# Minibinder variants against a cytidyltransferase-like protein

The target is a cytidyltransferase-like domain-containing protein from Bacteria candidate phyla.

Target sequence: MRVLIFGTFDRLHPGHRFVLDEAQKRGDLTVVVARDRTVQRCKGKLPAQSEDERKSAVSQMMPTAQVILGDTDDYLRPVRELAPELILLGYDQTLPKGVRMEDLPCPFERLPAFHPERFKSSLQGCG

Starting binder: SEEERIRAAAYEIVFKLIQKENEYSKRWHELKREGSSGREEGIYANAQRRAERAYIRVFERYFQ

This is the structural model for those sequences.
Amino acid sequence: MRVLIFGTFDRLHPGHRFVLDEAQKRGDLTVVVARDRTVQRCKGKLPAQSEDERKSAVSQMMPTAQVILGDTDDYLRPVRELAPELILLGYDQTLPKGVRMEDLPCPFERLPAFHPERFKSSLQGCG
Amino acid sequence: SEEERIRAAAYEIVFKLIQKENEYSKRWHELKREGSSGREEGIYANAQRRAERAYIRVFERYFQ
């Protein structure tokens, strides 16, 4: 089963590892790392690490997963290109503004929290 | 402690809301794939939105 998860993955920590491990249990994992411009537009500031640094860090953490950079303007472009059978949300994510469940070509599933007292860094609407 | 009990209860609510959100998304897409349109499809879309909003509300109140 092809599964896809989006995220910024800035300064990887145990919460990121938990989410990615859970995602990999669901099937053949592709991780879409948000581009710097996408993060700037959604959060109002650049990440601590560049998109290439964040992509490399995720690839090192998850050596059997496919890791790609997202599309700056079209959140759903990787979805259409990869044709996943399931889209995963991390515990601290929401779908991007303007994207509804009905816009997805497959179901989505929210993954459980690693440490509920610490799992909120912010709910993200930019995937 | 009382704080631990409150957080544990909130965590259980969050898990149930996640399960509902996931179930409604799955059911909506099954109906869509079957070519169904109408009242039942709309019910699951609305239920998913309510579960998602409830999840966000509990998360922000108890886990920020």

All structures and outcomes here are computed, and none is confirmed by experiment.

## The second helix, from target Y91 to E102

The binder with Y55R is predicted to outbind the starting design and becomes the template, the best design so far, on which further swaps are made. Like tyrosine, this second-helix arginine hydrogen-bonds to the backbone of target Y91 and rests against target R110. It also brings like charges together, while binder I56 and F59 lose some packing, so the contacts do not explain the gain.

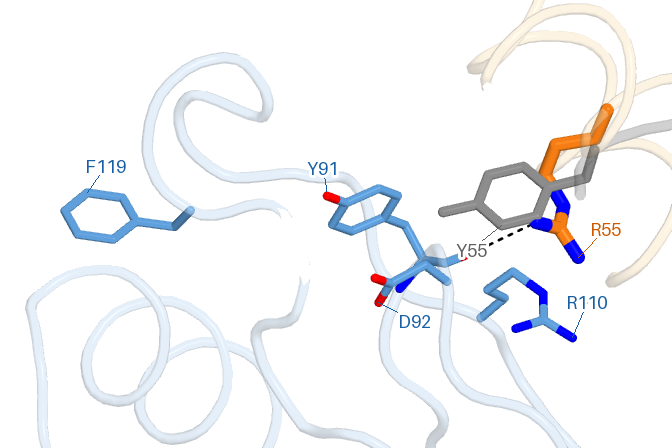
Y55R, with the old side chain gray, the new one orange, and target Y91, D92, R110 and F119 blue. Each close-up shows one of several predicted models, with close polar atoms joined by dashes; a bond that most other predictions lack is treated as absent in the text.

The A45Y variant's predicted binding falls short of the template's. Alanine only grazes target M101 and E102, whereas tyrosine lies against both and hydrogen-bonds to E102. However, binder R49 loses its salt bridge to target E102, and binder S25 its contact with target M101. The ring may displace more than it adds, and A45 stays.

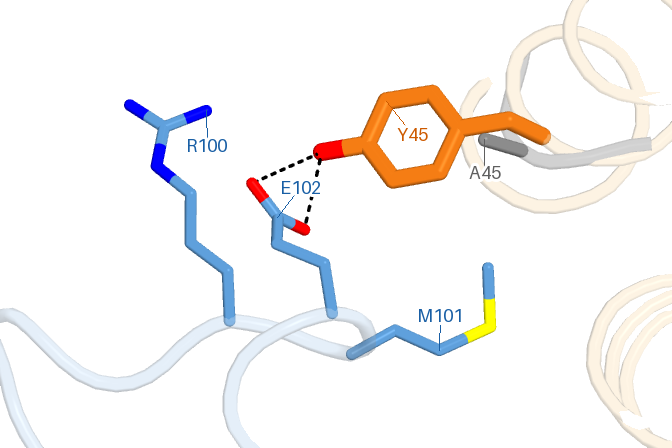
A45Y beside target R100, M101 and E102.

Swap in Q48L and the binder ends up weaker in the prediction. Leucine touches target M101 and F108 as glutamine does, but binder S25 again parts from M101. Glutamine stays; its shape or polar tip may suit this spot despite the hydrophobic neighbours.

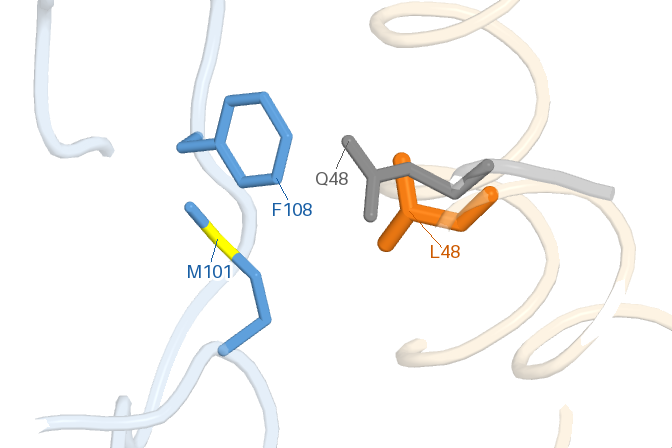
Q48L with target M101 and F108.

## Around target R110 and the Y91 loop

For I18S, the predicted standing against the template is an improvement, and the swap is carried forward. Isoleucine on the first helix contacts target Y91 and R110, while serine keeps only R110. Elsewhere, binder R7 reaches target K120 and binder F63 leaves target P116. A small polar residue may sit more comfortably beside the charged R110.

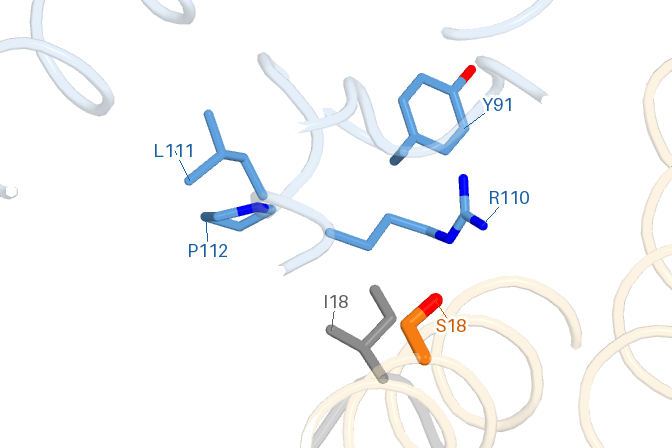
I18S among target Y91, R110, L111 and P112.

As a variant of the template, N22E is predicted to be a far weaker binder and is dropped. Asparagine lies against target E109 and R110 and hydrogen-bonds to the R110 backbone. The variant cannot be placed reliably, so its contacts are unknown. Plausibly, glutamate is repelled by target E109, and its side chain also lacks asparagine's hydrogen-bond donor.

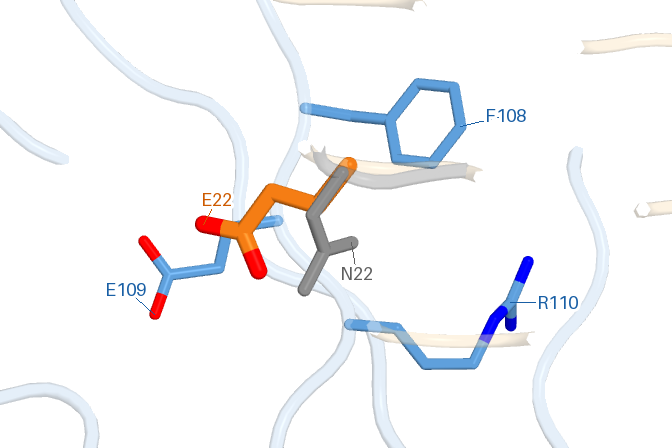
N22E laid onto the earlier design's pose, with target F108, E109 and R110.

Next to the template, the F59R variant is expected to bind about equally well. Phenylalanine on the second helix contacts target Y91 and D92; arginine gives up Y91 and forms a salt bridge with D92. The charge pair may roughly repay the lost aromatic packing. The template keeps F59.

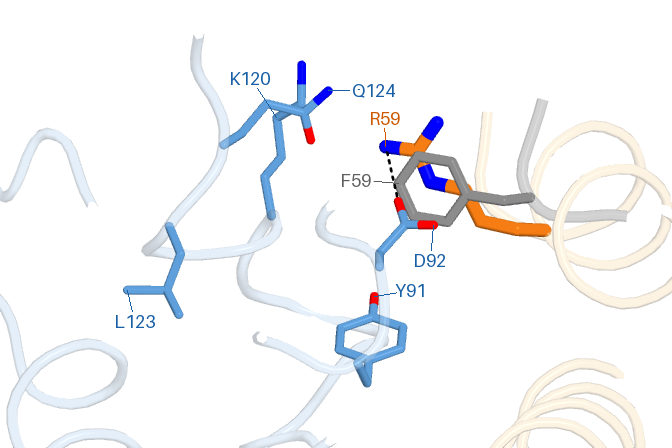
F59R near target Y91, D92, K120, L123 and Q124.

The binder with E21Q roughly matches the template in predicted binding and is not adopted. Glutamine keeps the contact with target F108 but loses the salt bridge to target R110. Binder E52 pairs with that arginine instead, which may make up the difference.

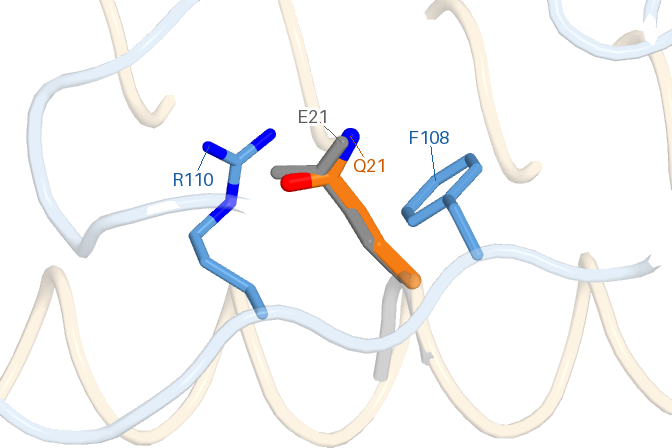
E21Q with target F108 and R110.

The N22F variant's modelled binding parallels the template's, so N22 stays. Phenylalanine loses the packing and backbone hydrogen bond at target R110, keeps target E109, and reaches target L86 and F108. This new hydrophobic contact may offset the lost bond.

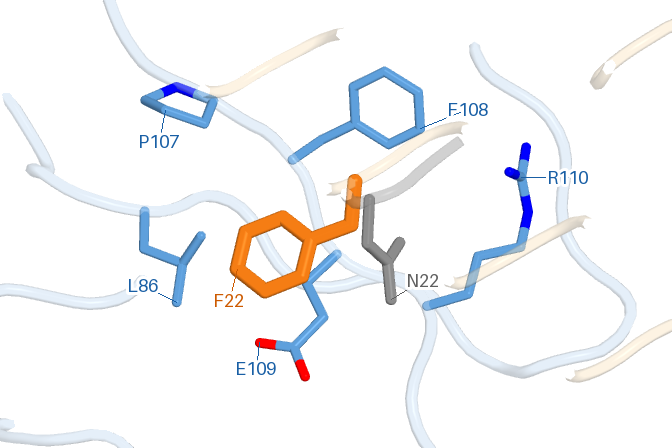
N22F beside target L86, P107, F108, E109 and R110.

## The target's F108–R110 strand and surrounding loops

Swap in Y11F+F59A and predicted binding ends up weaker, leaving the template unchanged. Without its hydroxyl, binder position 11 loses the backbone hydrogen bond and packing at target A113, keeping only target P116. Alanine at 59 no longer reaches target Y91 or D92. Either loss could be responsible.

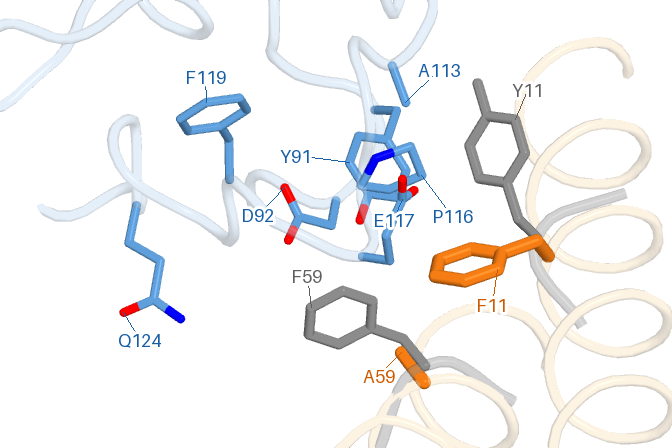
Y11F+F59A with target Y91, D92, A113 and P116.

For W28K+H29V, predicted binding stands far below the template's, and the pair is discarded. Tryptophan covers target M101 and E102, whereas lysine merely brushes E102. Valine retains histidine's contacts with target C106 and P107, but loses target M101 and the hydrogen bonds to the target backbone at L104 and C106. Together, the swaps probably loosen this end of the first helix, though their shares cannot be separated.

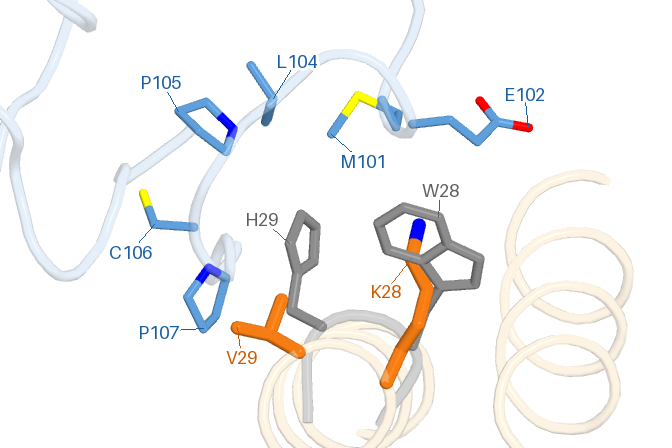
W28K+H29V against target M101, E102 and L104 through P107.

As a variant of the template, N22S+R55I is a weaker binder in the prediction and is set aside. Serine still touches target E109 but loses asparagine's packing and backbone hydrogen bond at target R110. Isoleucine keeps position 55 against R110 and removes the like charge. Serine may be too short to replace what it gives up, but neither swap is tested alone.

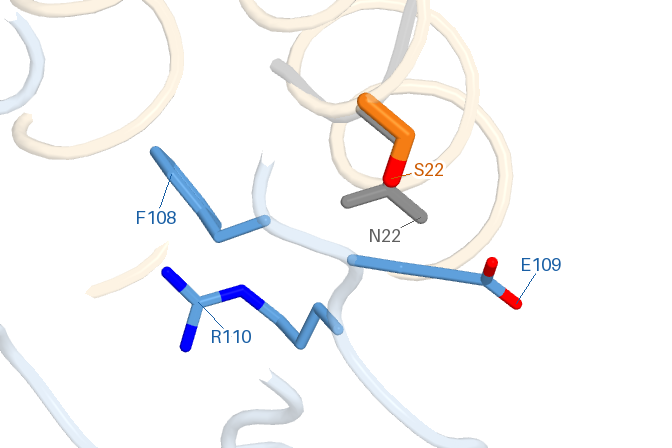
N22S with target F108, E109 and R110.

Next to the template, the E41L+F63L variant is predicted to bind better, and both swaps are kept. Binder position 41 has no lasting target contact before or after, and position 63 goes from grazing target Q124 to grazing target P116 and K120. Binder R7 trades its K120 contact for hydrogen bonds to the target backbone at P116 and F119, and binder A45 settles against target E102. The benefit may be indirect and cannot be assigned to either swap.

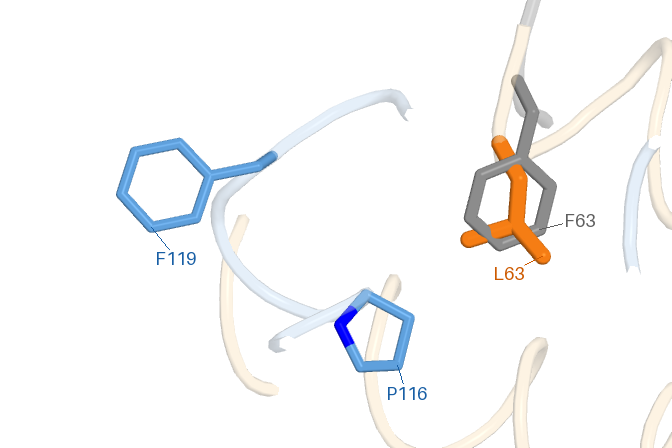
F63L near target P116 and F119.

## The patches at target M101, P107 and E109

The binder with W28Y+Q48G is predicted to underperform the template and is not kept. Tyrosine preserves tryptophan's contacts with target M101 and E102, but glycine abandons glutamine's with target M101 and F108. Binder R7 also loses its hydrogen bonds to the target backbone. Glycine may leave a gap and destabilize the helix, although the smaller ring at 28 could contribute too.

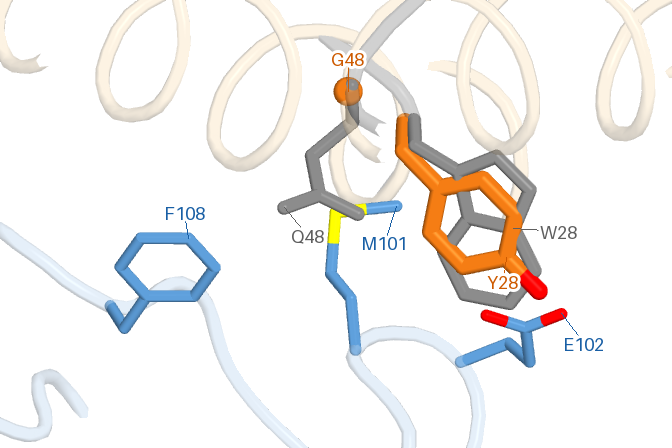
W28Y+Q48G with target M101, E102 and F108.

The K26L+F59I variant's computed binding surpasses the template's, and it becomes the new template. Leucine rests on target P107, which lysine hardly reaches, and isoleucine retains phenylalanine's contacts with target Y91 and D92. Binder R55's hydrogen bond to the target Y91 backbone, which comes and goes between variants, returns. A nonpolar side chain plausibly suits the proline ring, but either swap may supply the gain.

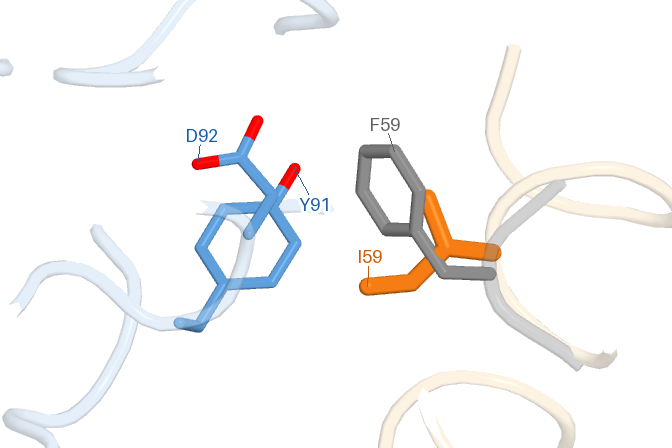
F59I beside target Y91 and D92.

Swap in Q48M and the binder is expected to end up weaker, so glutamine stays. Methionine keeps the contacts with target M101 and F108, and binder R49 even moves away from the like charge of target R100. These contacts do not explain the decline.

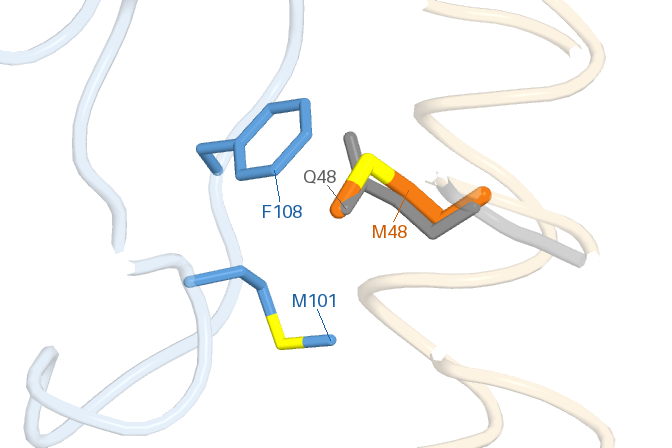
Q48M with target M101 and F108.

For N22Y, predicted binding ranks below the template's, and the swap is not adopted. Tyrosine keeps target E109 but loses the packing and backbone hydrogen bond at target R110. Unlike phenylalanine on an earlier template, it gains no hold on target L86 or F108, so the loss may go uncompensated.

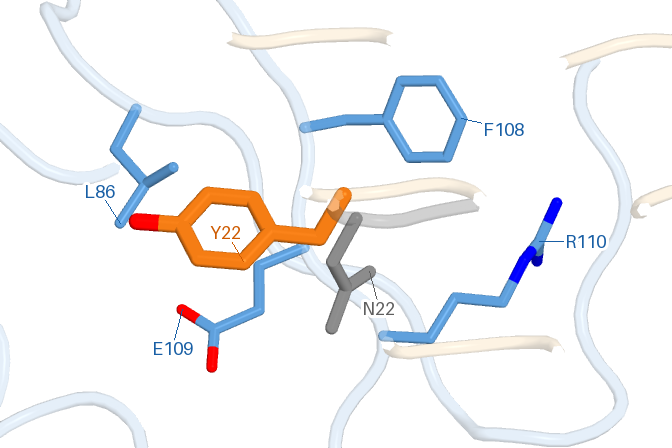
N22Y near target L86, F108, E109 and R110.

## The whole interface

The best design overall carries I18S+K26L+E41L+Y55R+F59I+F63L. It is predicted to bind far better than the start, and its interface is modelled with confidence.

Final binder: SEEERIRAAAYEIVFKLSQKENEYSLRWHELKREGSSGRELGIYANAQRRAERARIRVIERYLQ

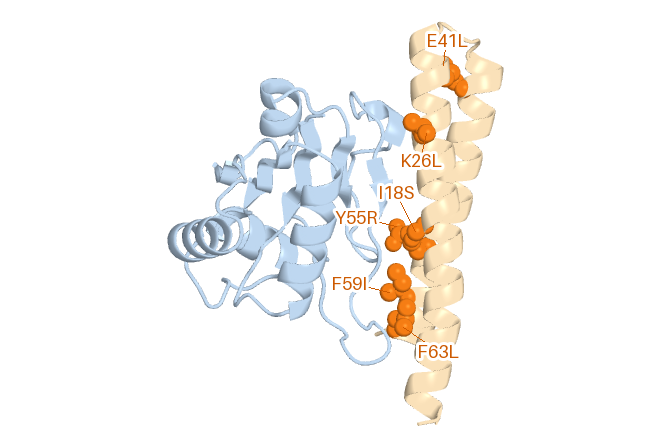
The final complex, with the target pale blue, the binder pale orange and the side chains that differ from the start as orange spheres.

The predictions favor a first helix that hydrogen-bonds along the target's backbone: binder R7 to target P116 and F119, Y11 to target A113, N22 to target R110, S25 to target F108, and H29 to target L104 and C106. At binder position 22, phenylalanine is the only tested substitute that keeps pace with asparagine; tyrosine does worse and glutamate far worse.

Around target M101, they favor keeping the binder's aromatic W28 and H29, a small residue at 45 and glutamine at 48. They count against tyrosine at 45, leucine or methionine at 48, and especially W28K+H29V.

Near target R110, the binder fares better with small, polar serine at 18 and arginine at 55, while the charge at 21 appears dispensable. Binder position 59 accepts phenylalanine, arginine or, alongside K26L, isoleucine, all large enough to reach target D92, whereas Y11F+F59A is best avoided. Leucine at 26 against target P107 and leucines at 41 and 63 also belong to the favored design, with support only from paired swaps.